User: The target is a universal stress protein from Sphaerotilaceae.

Target sequence: MYRNILVPLDGSETALRGLREALRLAEHRPSTLHLLHVLADYPLMVEMSRGVDFEVSRQRLRQHGAQVLAVGERLAAQAGIECRSTVCEAQGQRVADLIVAEARQQHCGLIVIGSHGRRGVGHALLGSDAELVARLAPMPVLLVKGASDSGHAE

Starting binder: MRRKRRFRVIVLRARGKDSDEPAPPAEILFNLDSDYFSPEDVEEFIEHYRRLFRTDPEYPGPASFEIEVEEVEFEVEEED

Predicted structure:
Amino acid sequence: MYRNILVPLDGSETALRGLREALRLAEHRPSTLHLLHVLADYPLMVEMSRGVDFEVSRQRLRQHGAQVLAVGERLAAQAGIECRSTVCEAQGQRVADLIVAEARQQHCGLIVIGSHGRRGVGHALLGSDAELVARLAPMPVLLVKGASDSGHAE
Amino acid sequence: MRRKRRFRVIVLRARGKDSDEPAPPAEILFNLDSDYFSPEDVEEFIEHYRRLFRTDPEYPGPASFEIEVEEVEFEVEEED
């Protein structure tokens, strides 16, 4: 279960909570974290709607994805935990499908994802990519919902 | 195409020392129609969290810690 752990990262504090939880699970184990950043179609479309060239927009988003992963790599290194990183482009596919596919490809026995949702998946609410992954994946999925997401008095 | 999948959901709840409001739960879903895990994996997961709640300074310390287990079904839209 803990040998290979997939951790999707998007640069948000929510995703970093997922990573920190995965690091705690991997502590004192021969675990490898597989960090994944998915370049979703929407941010690319937004850049292009502002007149930015397609290839320039794509490269900027890939560079941002690499920076997101670099943060995760530093955290894993500080904890003494082996990790590997991948950037992947959605290209019309659902983000959740790409996350599950990467977990299968890397032989991950667990996916750890930060989630914004306030309701558990058992209440039949599908509000995010994380909750869709939890329902699609054949391997166990840990949804990490931080107290700080609810502490903003919204 | 919609399919029903069965899950064992383990909900971890912790109450912070400085708050009457519980932290939002962490949830782990085990797909019961899959062979990606063993019963030992479930037990090890539960024991790991019990240990963290007792020892890790980033978790609520001696506050309450609850583990709830339920089985649920979801409809999932799958692509061919």

All structures and binding outcomes here are computed predictions, not measurements.

Tell me if S34Q with D56Q compromises predicted binding. The binder's S34 rests on target P138 and hydrogen-bonds to its backbone, while D56 forms a salt bridge with target R24.

Expert: Yes, severely, and the model cannot place the binder reliably. Removing the charge that pairs with R24 may contribute, but the two replacements cannot be judged separately. The starting binder remains the parent sequence.

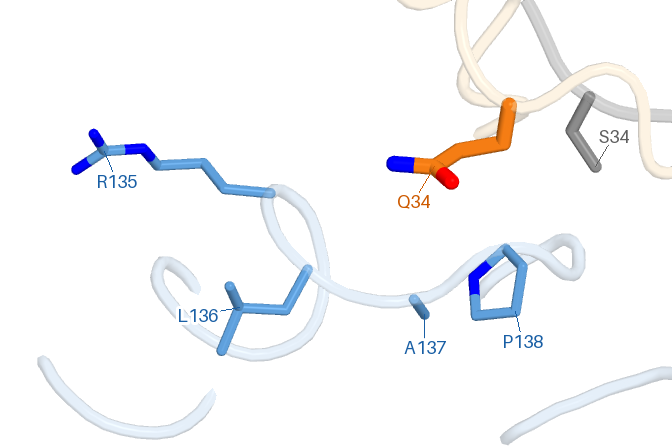
S34Q near target R135, L136, A137 and P138, with the old side chain gray, the new one orange and target residues blue. Each close-up shows one of several predicted models, with close polar atoms joined by dashes; the text goes by what most predictions agree on, which may be fewer bonds.

User: Should E27S with S34M be considered a predicted gain-of-binding variant? Besides S34's contact, this involves binder E27, which touches target G120, pairs backbones with L143 and forms a salt bridge with K145.

Expert: No, predicted binding falls sharply, and both are discarded. No dependable pose emerges. Serine cannot keep the salt bridge, a plausible cost, though S34M may share responsibility.

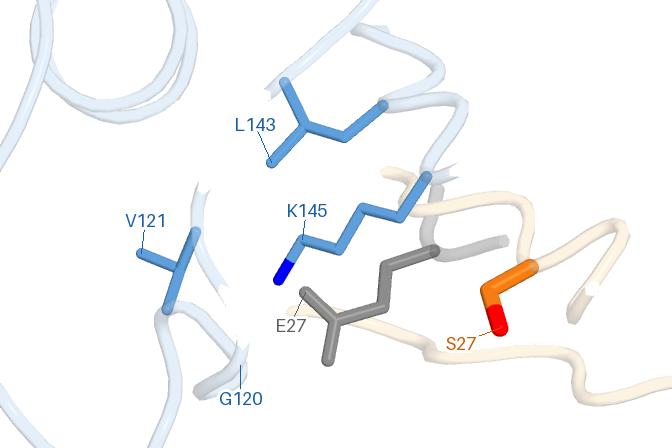
E27S laid onto the earlier design's pose, near target G120, V121, L143 and K145.

User: Is the variant with P25D and L29W a stronger predicted binder than the parent sequence? Binder P25 grazes target L143 and K145. L29 lies against target V121, A134 and L143 and pairs backbones with V141.

Expert: Yes, it is modelled as stronger, and both carry forward. D25 makes a backbone hydrogen bond with target K145, while W29 keeps the V141 pairing and covers A134 and R135. Replacing proline frees a backbone NH for strand pairing, and tryptophan offers a broad surface, so either could help.

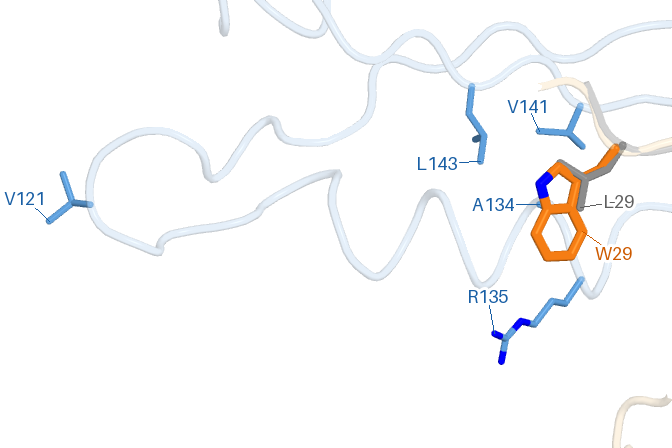
L29W with target V121, A134, R135, V141 and L143.

User: Tag the D25Q variant's prediction as better, worse or a tie. Binder D25 currently pairs backbones with target K145.

Expert: A tie, so D25 stays. Q25 keeps that pairing, touches target A147 and hydrogen-bonds to its backbone, without a clear benefit. The main chain probably matters more here than the charge.

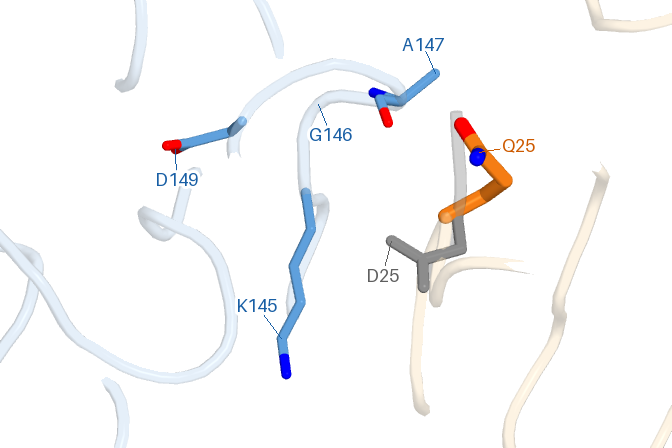
D25Q with target K145, G146, A147 and D149.

User: Tell me if F37K with Y59I compromises predicted binding. Binder F37 sits against target P140, while Y59 hydrogen-bonds to target E21 and leans on R24.

Expert: Yes, heavily, and neither is kept. The prediction settles on no trustworthy arrangement. Two aromatic loop residues disappear together, including the hydroxyl that reaches E21, and either loss could disturb the interface or the binder's fold.

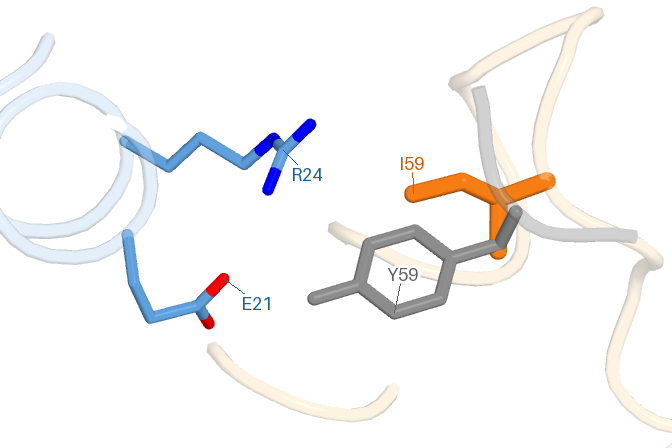
Y59I laid onto the earlier design's pose, near target E21 and R24.

User: Should W29I with D41W count as a predicted gain of binding? Binder W29 covers target A134 and R135 and pairs with V141. D41, in the binder's helix, touches target M1.

Expert: No, it is a large predicted loss, and the parent sequence stands. I29 keeps the pairing and touches target A134 and L143, but not R135. W41 meets target M1 and P140. A smaller residue at 29, crowding at 41, or both could be responsible.

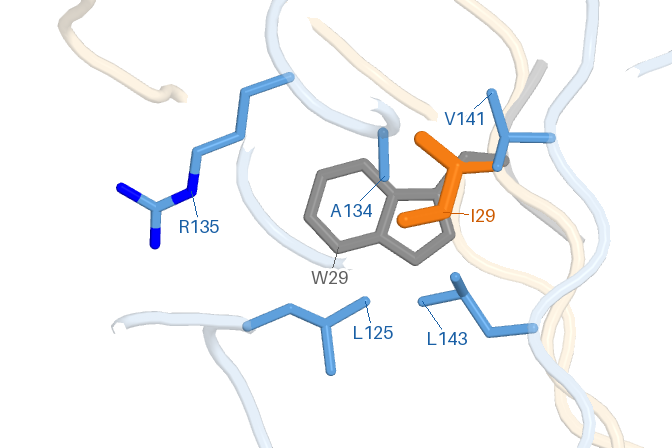
W29I with target L125, A134, R135, V141 and L143.

User: Is the variant with D25E and S34W predicted to bind more strongly than the parent sequence? Binder D25 pairs with target K145, and S34 touches and hydrogen-bonds to target P138.

Expert: No, they are predicted to be equivalent, so neither is adopted. E25 retains the backbone pairing, and W34 rests on P138 without the hydrogen bond. That bond seems dispensable, which points tentatively to D56Q and E27S in the earlier losses.

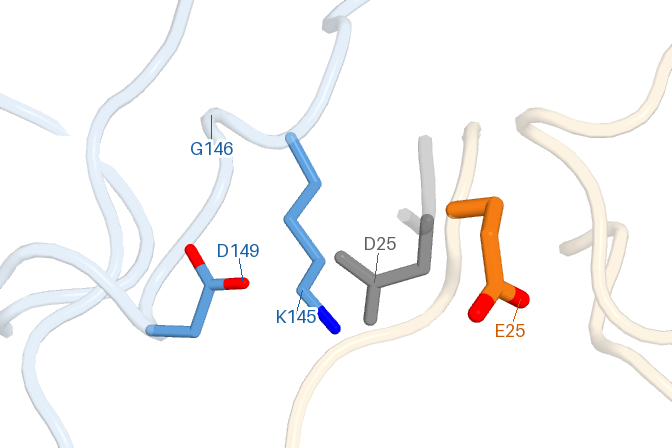
D25E with target K145, G146 and D149.

User: How would you tag the prediction for I28Y: better, worse or tie? This binder strand residue nestles against target P140 and L142.

Expert: Worse, so I28 stays. Y28 keeps L142 but leaves P140 for target M1 and L110. Elsewhere, binder W29 loses target R135 and Y49 stops resting on target E21. The larger ring may push the binder out of its snug fit.

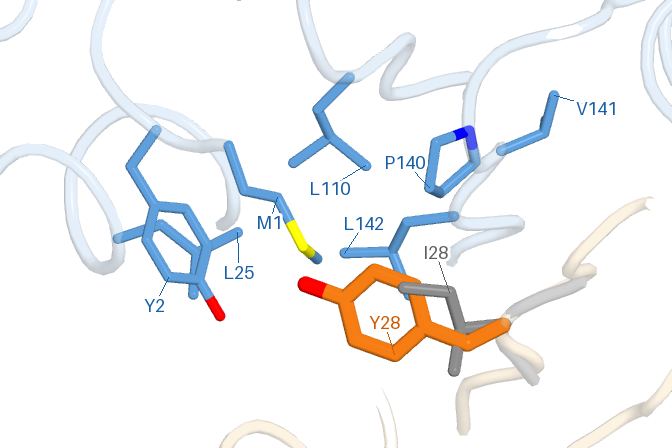
I28Y with target M1, Y2, L25, L110, P140, V141 and L142.

User: Tell me if Y36I compromises predicted binding. Y36 lies in a binder loop, against target P138 and M139.

Expert: Yes, modelled binding weakens, and Y36 is retained. I36 touches the same two residues, while binder F30 loses target M1. The contacts explain little, though a short, branched side chain may suit this loop poorly.

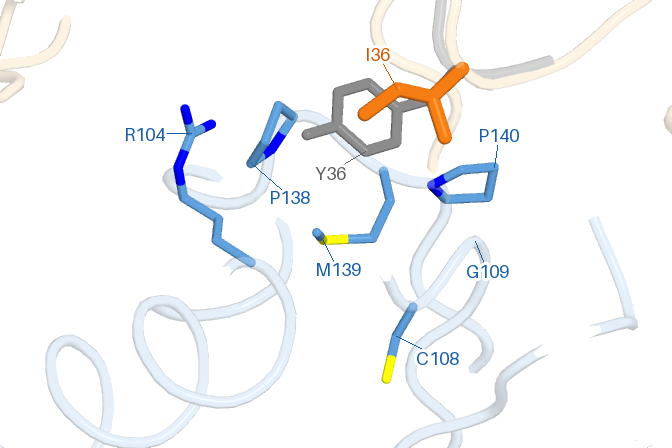
Y36I with target R104, C108, G109, P138, M139 and P140.

User: Should P24F be considered a predicted gain-of-binding variant? P24, on the binder's pairing strand, touches target A147.

Expert: Yes, it gains predicted binding and joins the parent sequence. F24 lies against target E21 instead, and binder R5 regains a hydrogen bond to the backbone of target L136. The ring probably reaches the nonpolar stem of E21, adding coverage that proline cannot supply.

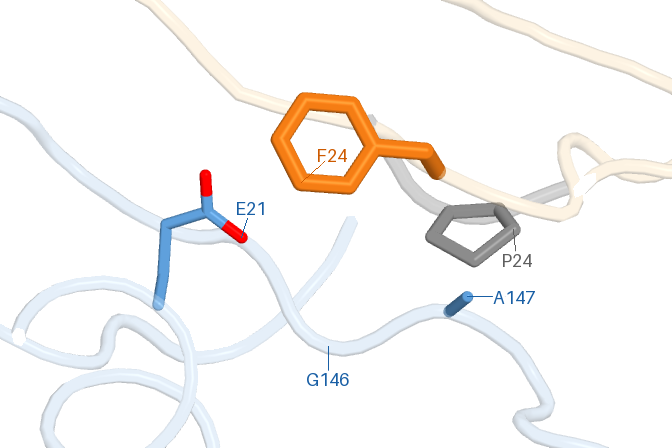
P24F with target E21, G146 and A147.

User: Is the variant with P22A and Y36K a stronger predicted binder than the parent sequence? Binder P22 only brushes target A147, and Y36 rests on target P138 and M139.

Expert: No, it comes out level, and neither is kept. A22 makes no lasting contact, while K36 touches both of tyrosine's partners. Lysine's long carbon chain may substitute for the ring better than isoleucine does, although P22A could mask a cost.

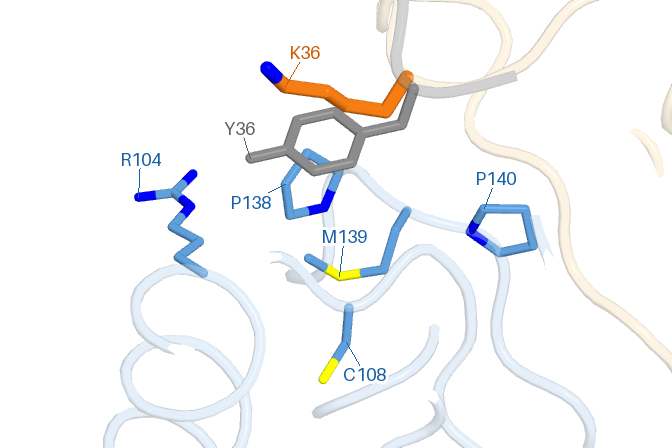
Y36K with target R104, C108, P138, M139 and P140.

User: Tag the prediction for F30N with V76G as better, worse or a tie. Binder F30 contacts target M1 and P140, and V76 contacts target R135 and L136.

Expert: A tie, leaving the parent sequence unchanged. N30 only skims P140, G76 loses steady contact, and binder F45 picks up target Y2. Both original side chains appear to be peripheral to the interface.

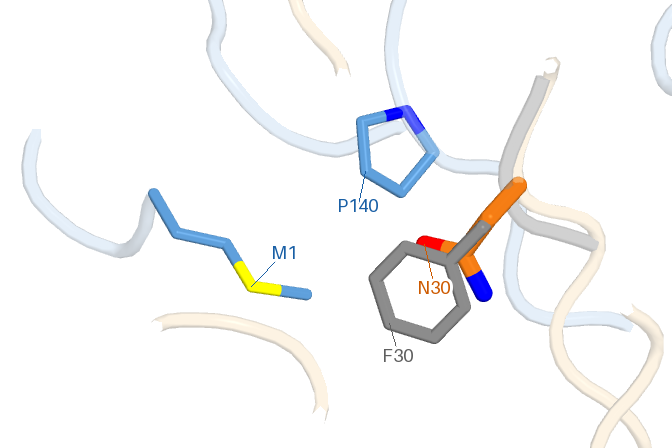
F30N with target M1 and P140.

User: Tell me if H48Y compromises predicted binding. H48, in the binder's helix, rests on target L25.

Expert: It doesn't; it strengthens predicted binding and is carried forward. Y48 keeps L25 and adds a hydrogen bond to the backbone of target R24. Tyrosine plausibly suits this target helix by covering the leucine while extending a hydroxyl toward the main chain.

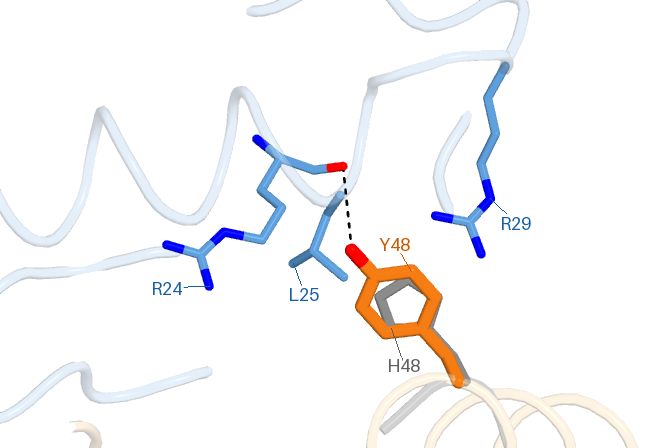
H48Y with target R24, L25 and R29.

User: Should E78V be considered a predicted gain-of-binding variant? E78, near the binder's C-terminus, has no persistent target contact.

Expert: No, it is predicted to be neutral, so E78 stays. V78 also finds no steady partner, which probably accounts for the tie, although binder V76 regains target R135.

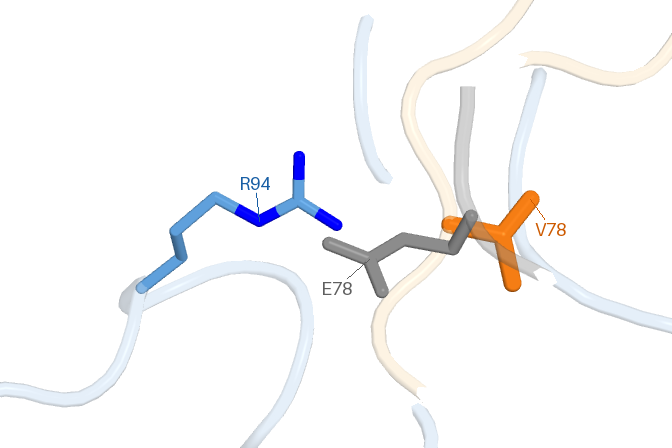
E78V near target R94.

User: Is the variant with D41A and F65H expected to bind more strongly than the parent sequence? Binder D41 touches target M1, while F65 sits in a loop with no regular target contact.

Expert: Yes, it is predicted to be stronger, and both are adopted. A41 just grazes target Y2, and H65 stays out of contact. Binder F45 gains target Y2 and L110, and W29 gains L143, while a few neighbouring contacts lapse. Alanine may favor the helix and let it settle differently, but neither replacement can take sole credit.

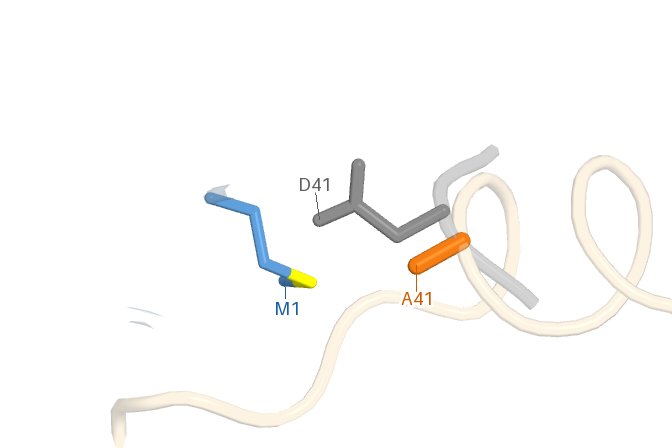
D41A near target M1.

User: Is the prediction for E58D with E78V better, worse or a tie? Binder E58 forms a salt bridge with target R24, and E78 now touches and forms a salt bridge with target R135.

Expert: A tie, so neither is kept. The shorter D58 scarcely reaches R24, and V78 lies against target R135 and L136. Neither bridge looks essential, perhaps because binder D56 can still serve R24 and valine offers nonpolar contact instead.

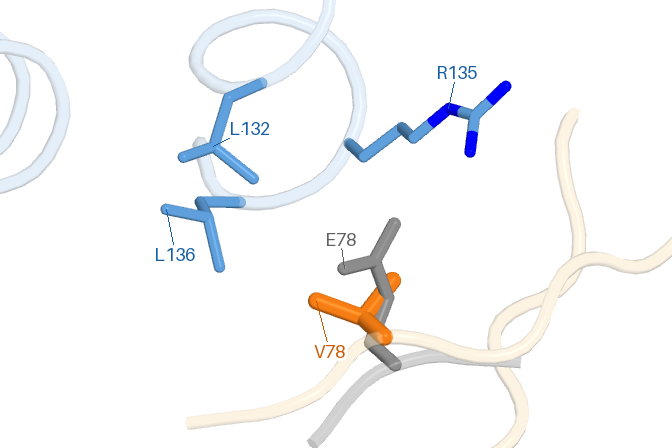
E78V with target L132, R135 and L136.

User: Tell me if S19G with A23I compromises predicted binding. Binder S19 is in a loop and A23 is in the pairing strand, and neither touches the target consistently.

Expert: Yes, predicted binding drops, and both are discarded. G19 remains out of contact and I23 brushes target A147. Farther away, binder R5, E44 and Y59 lose polar bonds to target R135, R29 and E21, respectively. Added flexibility or bulk may shift the pose, but the local contacts offer no explanation.

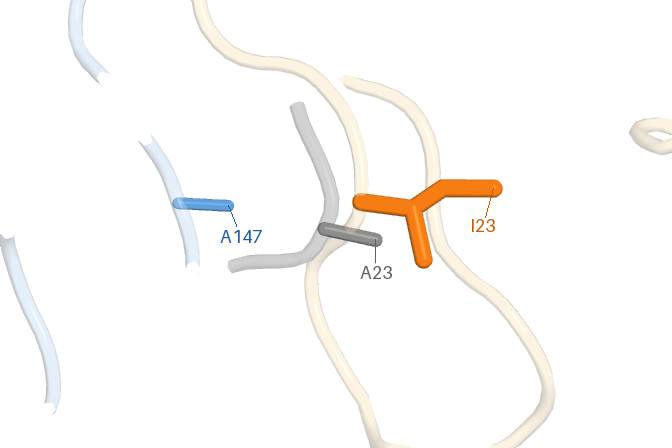
A23I near target A147.

User: Which design is best overall, and what does this target want from a binder?

Expert: The best carries P24F, P25D, L29W, D41A, H48Y and F65H. It has a confidently modelled interface and far better predicted binding than the start.

Final binder: MRRKRRFRVIVLRARGKDSDEPAFDAEIWFNLDSDYFSPEAVEEFIEYYRRLFRTDPEYPGPASHEIEVEEVEFEVEEED

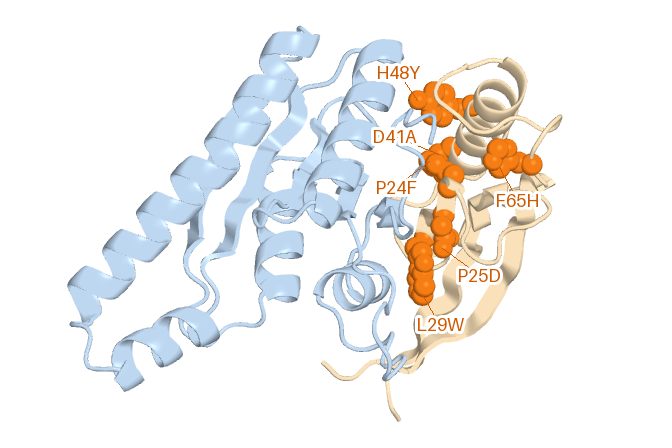
The final complex, with the target pale blue, the binder pale orange and side chains that differ from the start as orange spheres.

The predictions favor a binder strand whose positions 25, 27 and 29 pair backbones with target K145, L143 and V141. Position 25 accepts aspartate, glutamate or glutamine. The preferred side chains along this strand are phenylalanine at 24 against target E21, glutamate at 27 facing K145, compact isoleucine at 28 on L142, and tryptophan at 29 over A134, R135 and L143.

They also favor aromatic residues on the binder's helix: F45 on target Y2 and L110, Y48 on L25 and H28, and Y49 hydrogen-bonded to E21, as is the loop residue Y59. Acidic binder residues E44 and D56 complement target R29 and R24, and a long side chain at 36 covers target P138 and M139. Binder positions 30, 34, 58, 76 and 78 look more forgiving.

The predictions argue against tyrosine at 28 and isoleucine at 36. With less certainty, because these replacements come in pairs, they discourage removing the charges at 27 and 56, losing the rings at 29, 37 and 59, adding bulk at 23 or 41, and placing glycine at 19.